Designing a minibinder against a bacterial cofactor biosynthesis protein

The target is a bacterial dinitrogenase iron-molybdenum cofactor biosynthesis domain-containing protein.

Target sequence: MALTKFGFIVTGAGLEPAQHRLVMRSGAFEMITIGVEKASQGPVAAKRLVAEGIQLLELCGGFGPIWTAKVIEAIDGKIPVGSVAYGPESIDAMHALFKD

Starting sequence of the 88-residue binder: SVEEYMKMYREETFDILLNRGRKLRKRRPGLSVEETVDIVASSVKQEALNFAVFEFSMEDARRFMRYVQDLQENEFSEKLLEELEKEN

Modelled complex:
């Protein structure tokens, strides 16, 4: 009924799903976070998280529409999947963070 | 490379737009087809921008977003409108 097990996949340099995993628990709620280096690793990581019983999956903004869609396909749409989006008020700051 | 992602975007994103449009219209049948196209195109473009900021240099992200805008304006929006009108 209620959300009690939630998953998150983040992308970042050097992240490896077997090694970079975090779990947050309160007794009534659990969030499992897995790190991957590239969004293309998301489909496999998502299948693993679904097998672990997560009810909702969120993806960092590094996935974009294509890899988000591929994650959904990989799990056959079994649970809701969404990705982080930033509004226009934050886009310039994000560009500054990743400048050449 | 940004060129490889542009190719993937052109090849794969129309189906994403169409699938989202079909689902949005099922959930909100009172939307016009034109409203549906606007909502779906805007949301996918925003997600693409977020990806590009994470993956590309500022120069390449700007090139990519110009490519996305041109593709939507010149091809995808009209094509999506036509496909959803068939099902309306």
């Amino acid at each position: 009924m209620a959300l009690t097990k939630f998953g998150f996949i983040v992308t970042g340099a050097g992240l490896e799903p077997a090694q970079h995993r975090l779990v947050m628990r309160s007794g009534a709620f659990e969030m499992i976070t897995i790190g991957v280096e590239k969004a293309s690793q998301g489909p496999v990581a998502a299948k693993r998280l679904v097998a672990e019983g997560i009810q909702l999956l969120e993806l960092c903004g590094g996935f974009g529409p294509i890899w988000t869609a591929k994650v959904i396909e990989a799990i056959d749409g079994k649970i809701p999947v969404g990705s982080v989006a930033y509004g226009p008020e934050s886009i310039d700051a994000m560009h500054a963070l990743f400048k050449d | 490379s940004v060129e490889e992602y542009m190719k993937m975007y052109r090849e794969e994103t129309f189906d994403i737009l169409l699938n989202r449009g079909r689902k949005l219209r099922k959930r909100r049948p009172g939307l016009s087809v034109e409203e549906t196209v606007d909502i779906v195109a805007s949301s996918v473009k925003q997600e693409a921008l977020n990806f590009a900021v994470f993956e590309f240099s500022m120069e390449d992200a700007r090139r990519f977003m110009r490519y996305v805008q041109d593709l939507q304006e010149n091809e995808f929006s009209e094509k999506l409108l036509e496909e959803l009108e068939k099902e309306n």

All structures and effects on binding described here are computed predictions rather than measurements.

What do F56Q and E59N do to the interaction with the target? They are predicted to loosen it. The binder's loop residue F56 only grazes the target's F98, and E59, in helix 3, has no lasting contact. The variant cannot be placed reliably on the target, and those sparse contacts do not explain why. The starting design remains the parent sequence, meaning the best design so far, on which each variant is built.

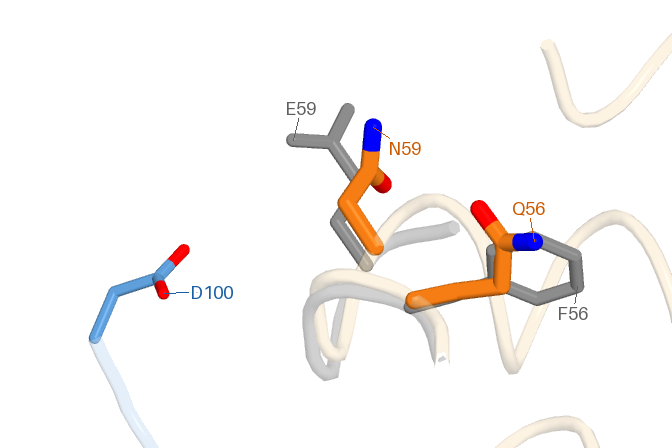
E59N and F56Q near the target's D100, with old side chains in gray, new ones in orange and target residues in blue. The close-ups each come from a single predicted structure, whose polar contacts are dashed; a bond that most other predictions lack is treated as absent in the text.

Do E12Q, A48Y and F54L favour or disfavour binding? They strongly disfavour it in the prediction. In the parent sequence, E12 in helix 1 forms a salt bridge with the target's K70, while in helix 2, A48 rests on the target's P65 and F54 lies against its G61, G62 and F98. Glutamine removes the charge, tyrosine adds bulk, and leucine gives up a flat ring suited to the exposed backbone of glycines. The variant has no dependable bound structure, and any of these edits could be responsible.

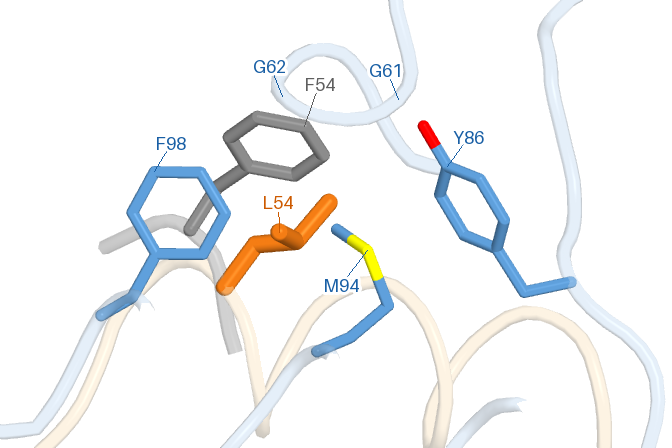
F54L beside the target's G61, G62, Y86, M94 and F98.

Is the variant with V44T, L49I and F54T a gain, a loss or neutral for binding? It is a predicted loss. These helix 2 positions normally meet the target's P65, I91 and the patch around G61 and F98, respectively. Their new contacts are uncertain, but the threonines offer less nonpolar surface. All three new side chains also branch close to the backbone, as only V44 did before, which may strain the helix.

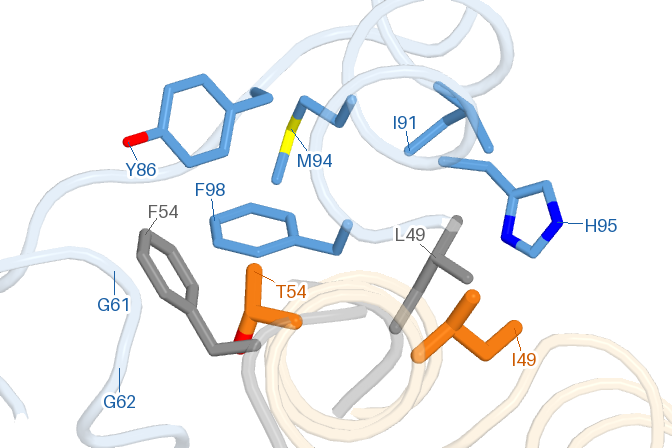
F54T and L49I among target residues including G61, G62, I91 and F98.

Assuming a variant with M8G and M58R were built, would it beat the parent sequence? Probably not, as they are predicted to be about even. In helix 1, M8 covers the target's I66 and W67, whereas glycine hardly reaches I66. In helix 3, M58 leans on the target's H95 and K99. Arginine there makes a salt bridge with the target's D100, touches its F98 and forms hydrogen bonds with the H95 and K99 backbone. Contacts along helix 2 shift too. A gain at 58 may offset a loss at 8, but neither edit is carried forward.

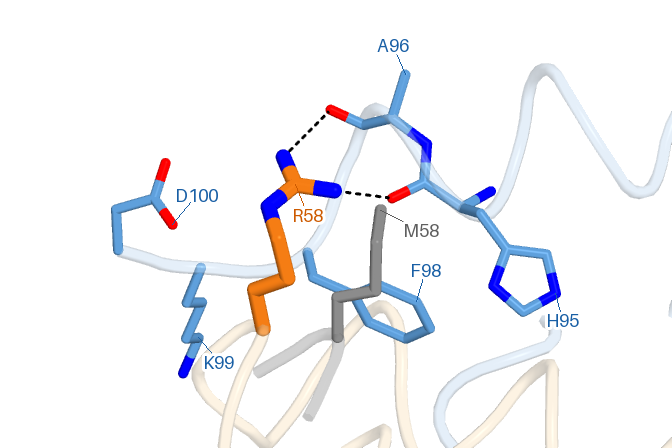
M58R beside the target's H95, A96, F98, K99 and D100.

Will E12D, F51Y and F54L let the binder engage the target more strongly? No, it is expected to bind less strongly, and its position on the target becomes unclear. Aspartate keeps the charge of E12 but may be too short to reach the target's K70 well. In helix 2, F51 lies along the target's loop from G62 to G64, and tyrosine adds a hydroxyl to its ring. F54 again loses its ring, a recurring suspect, though never an isolated one.

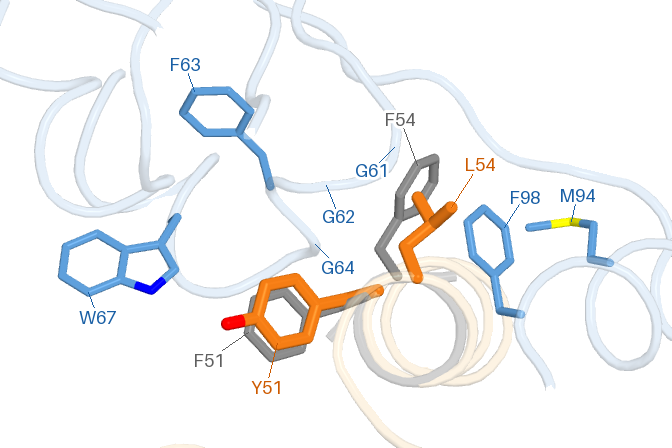
F54L and F51Y with the target's G61 to G64, W67, M94 and F98.

Suppose someone swapped in R20E and F56Y. Would that be an upgrade for binding? No, it is a large predicted downgrade, with no clear bound arrangement. R20, in helix 1, only brushes the target's P65, as F56 does its F98, so the contacts do not account for the drop. Reversing a charge might disturb the binder's own fold, but that is conjecture.

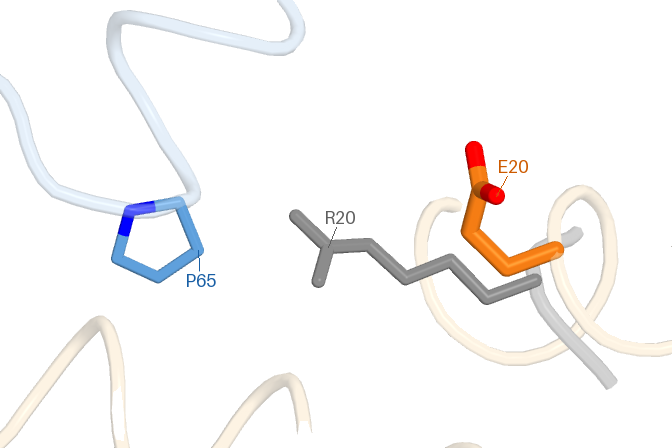
R20E near the target's P65.

What do R20L and N50I do to the interaction? They loosen it, according to the prediction. Leucine removes the charge at the peripheral position 20. N50, in helix 2, sits just within reach of the target's G61, V84, A85, Y86 and I91. Isoleucine's side chain cannot hydrogen bond to the loop backbone there and may fit poorly, although the variant's placement is too uncertain to confirm this.

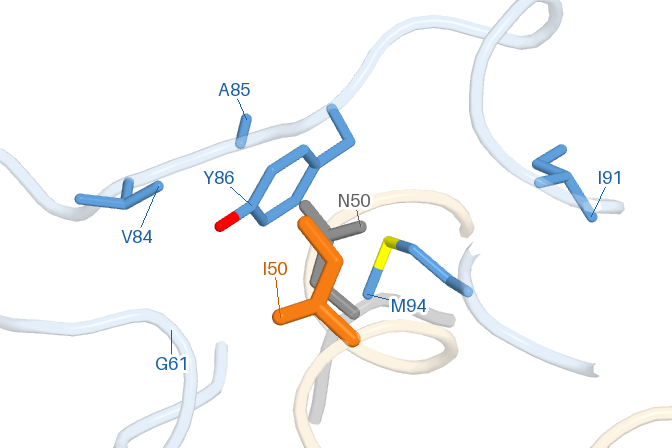
N50I among the target's G61, V84, A85, Y86, I91 and M94.

Do E12I, I16G and E55D work for or against binding? They are predicted to work heavily against it, and no reliable complex emerges. Isoleucine cannot keep the salt bridge to the target's K70. Glycine deletes the side chain with which I16 meets the target's I66 and A69, and may also destabilize helix 1. E55, in helix 2, only skims the target's K38, so the helix 1 edits seem the likelier causes.

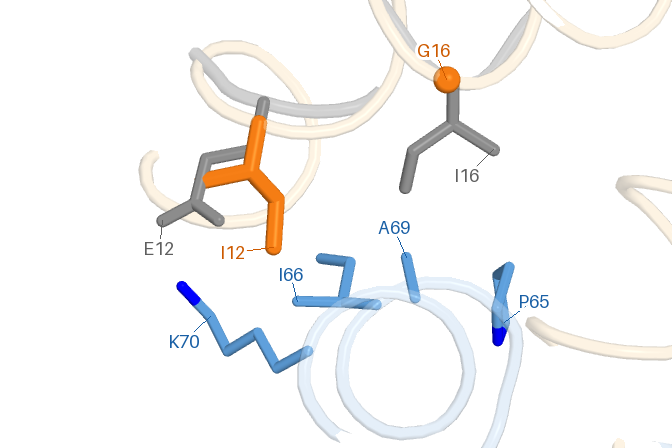
I16G and E12I, laid onto the parent sequence's pose, with the target's P65, I66, A69 and K70.

Do Q46E, N50K and F51Y amount to a gain, a loss or no change? They amount to a computed loss. These helix 2 edits put a negative charge near the target's Y86, a long positive side chain near its G61 and A85, and a hydroxyl on the ring beside its G62 to G64. The new contacts are unresolved, but burying charges against uncharged loops could be costly.

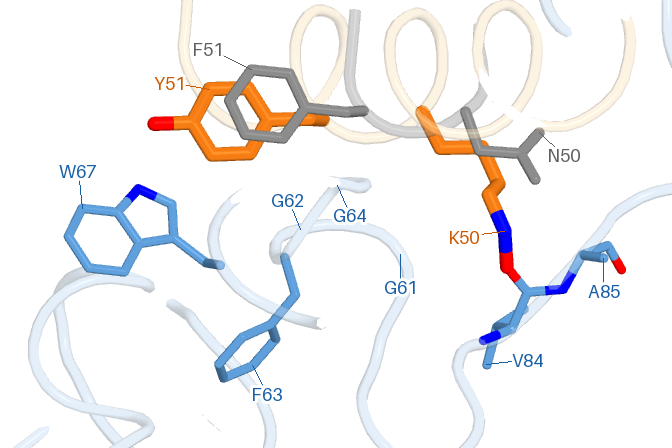
N50K and F51Y with the target's G61 to G64, W67, V84 and A85.

If a variant with Y5W and E47L were built, would it outdo the parent sequence? Probably not; it is predicted to fall far short. Y5, in helix 1, touches the target's I66, and E47, in helix 2, sits against its P65. Greasier side chains might seem to suit such nonpolar partners, yet the variant finds no convincing fit. Shape may matter more here than hydrophobicity.

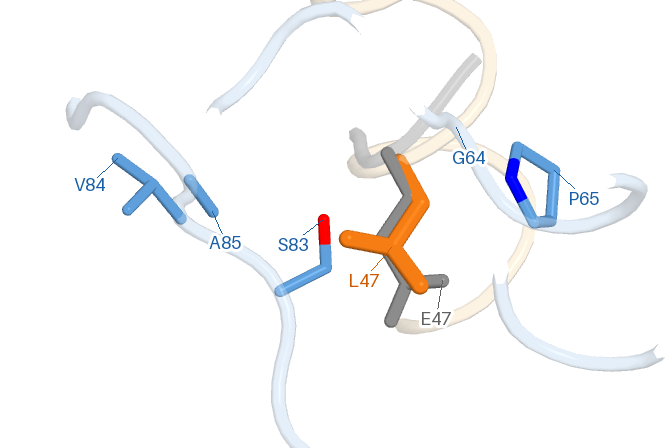
E47L near the target's G64, P65, S83, V84 and A85.

Will N50S, F51Y and Y67F make the binder hold the target more strongly? Yes, more strongly in the prediction. Where asparagine makes only glancing contact, the smaller S50 hydrogen bonds to the backbone of the target's G61. Y51 keeps the contacts with the target's G62, F63 and G64 and also reaches its W67. The binder's own position 67, in helix 3, has no steady contact before or after. F51Y also appears in two losing variants, so its accompanying edits seem to matter. All three edits enter the parent sequence.

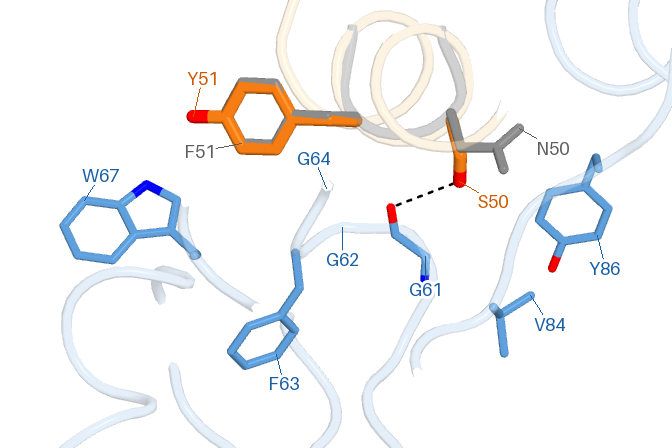
F51Y and N50S with the target's G61 to G64, W67, V84 and Y86.

Suppose A48F and V53A were swapped in. Would binding be upgraded? Yes, this is a predicted upgrade. F48 extends from the target's P65 to I66, while A53 keeps the target's M94 and H95 and trades F98 for I91. Elsewhere, the binder's E12, Q46 and S50 gain contact with the target's I66, P88 and A85, respectively. Y9 and V44 lose their contacts, and S50 loses its bond to G61. Enlarging one side chain and trimming another may let helix 2 settle differently. Both edits are carried forward.

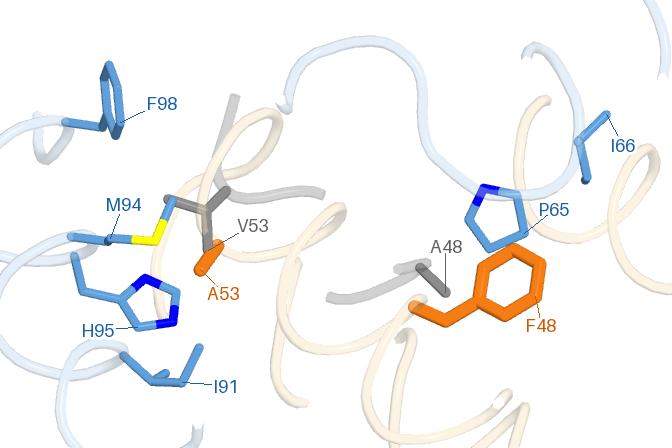
V53A and A48F with the target's P65, I66, I91, M94, H95 and F98.

What happens to the interaction with E12R and F48L? It is predicted to loosen greatly, leaving no trustworthy bound structure. E12 now both touches the target's I66 and pairs with its K70, which arginine would be expected to repel. Leucine also removes the ring spanning the target's P65 and I66. Either edit could hurt, and the parent sequence stays as it is.

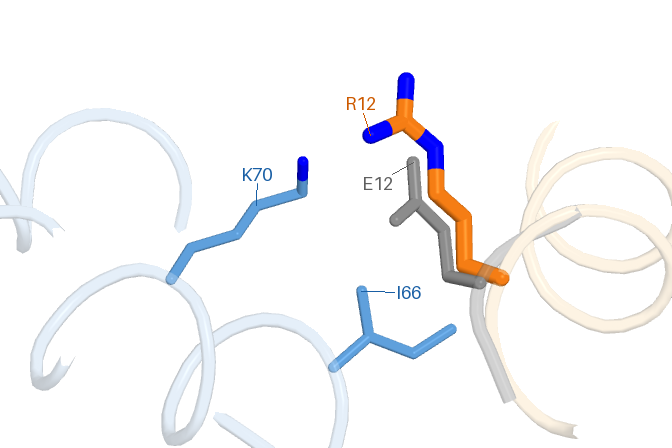
E12R beside the target's I66 and K70.

Do L49E and M58R favour or disfavour binding? They strongly favour it in the prediction. E49 still touches the target's I91, as leucine does, presumably through the nonpolar stem of its side chain. R58 keeps the contact with the target's H95, adds one with D100 and forms a salt bridge with D92. A positive charge near two acidic residues is a plausible source of the gain. However, M58R with M8G is neutral on the starting design, so its benefit may depend on context, and L49E may contribute. Both edits join the parent sequence.

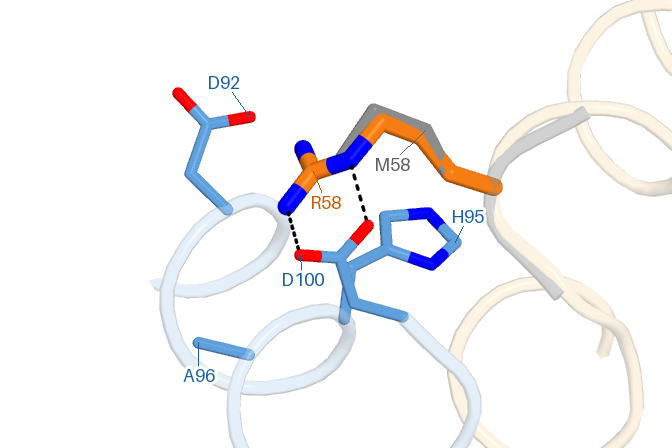
M58R with the target's D92, H95, A96 and D100.

Is the variant with F48L and A61W a gain, a loss or neutral? It is a large predicted loss. In helix 3, A61 scarcely reaches the target's H95, whereas tryptophan lies against both I91 and H95. But L48 keeps only the target's P65, the binder's E12 also slips off I66, and its Q46 loses both a hydrogen bond to the target's Y86 backbone and contact with P88. The added bulk apparently fails to compensate, and may itself displace the binder.

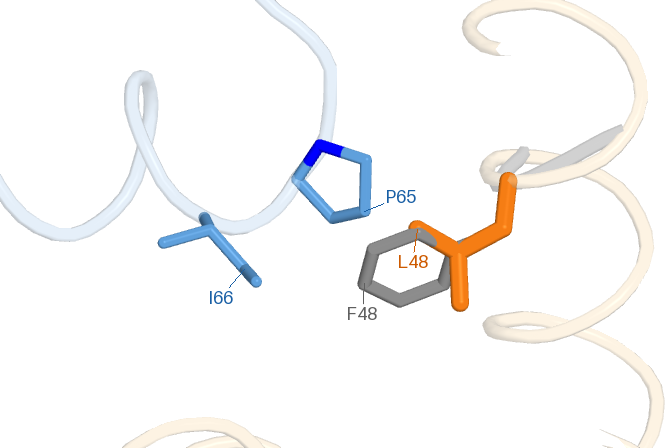
F48L beside the target's P65 and I66.

Would a variant with F48L, A53E and E55Q beat the parent sequence? Probably not; its predicted binding is far weaker. E53 keeps alanine's contacts and adds a hydrogen bond to the target's H95, while position 55 stays marginal. Yet L48 again misses the target's I66, Q46 lets go of the target's Y86 and P88, and E49 leaves its I91. Every variant with F48L fares much worse, which points to the ring's importance, though glutamate may also crowd position 53.

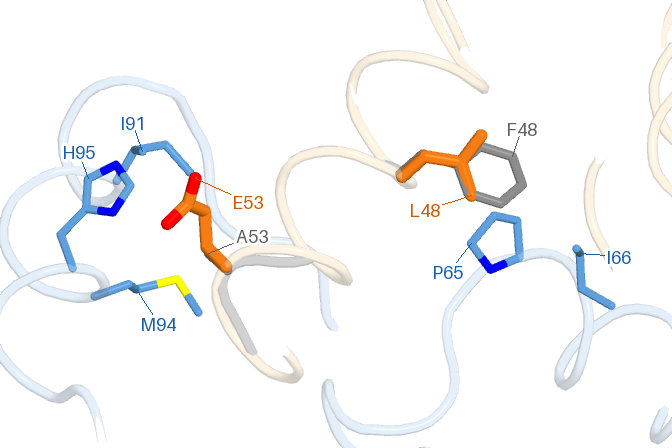
A53E and F48L with the target's P65, I66, I91, M94 and H95.

Will F48Y and E49M let the binder engage the target more strongly? No, less strongly as modelled. Y48 still covers the target's P65 and I66, M49 still meets its I91, and the binder's I16 even gains contact with P65. The contacts therefore do not explain the result. A hydroxyl may be unwelcome on this nonpolar patch, or the charge at 49 may be useful. Neither edit is kept.

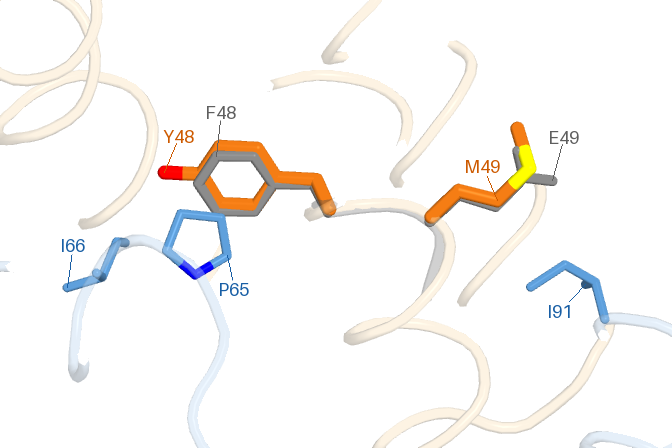
F48Y and E49M with the target's P65, I66 and I91.

The best design overall carries A48F, L49E, N50S, F51Y, V53A, M58R and Y67F. It is predicted to bind far better than the starting design, and its interface is modelled with confidence.

Final sequence: SVEEYMKMYREETFDILLNRGRKLRKRRPGLSVEETVDIVASSVKQEFESYAAFEFSREDARRFMRFVQDLQENEFSEKLLEELEKEN

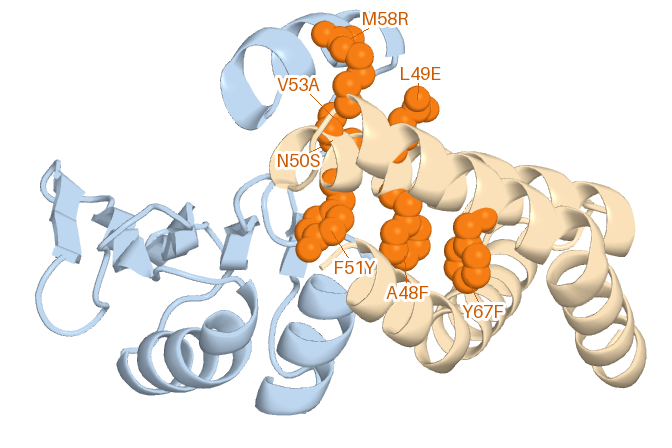
The whole final complex, with the target in pale blue, the binder in pale orange and side chains that differ from the start as orange spheres.

The predictions favour a binder that covers the target's P65 and I66 with nonpolar surface. Phenylalanine at binder position 48 spans both, supported by Y5, M8, I16 and E47, while glutamate at 12 pairs with the target's K70. Along the target's glycine-rich loop from G61 to G64, they favour aromatic rings at binder positions 51 and 54. Neutral polar side chains, Q46 and the small S50, hydrogen bond to the target's Y86 backbone in the final design. Against the target's helix around I91 to H95, the favoured combination is glutamate at 49, alanine at 53 and arginine at 58, which reaches the target's D92.

Because the edits come in groups, the cautions are inferences. The predictions argue against replacing E12, removing the ring at 54, using leucine or tyrosine at 48, or putting isoleucine or lysine at 50. Edits at lightly engaged positions such as 20 and 56 are not necessarily harmless, and a new contact is no guarantee of better predicted binding, especially when the hold on the target's I66 and Y86 slips.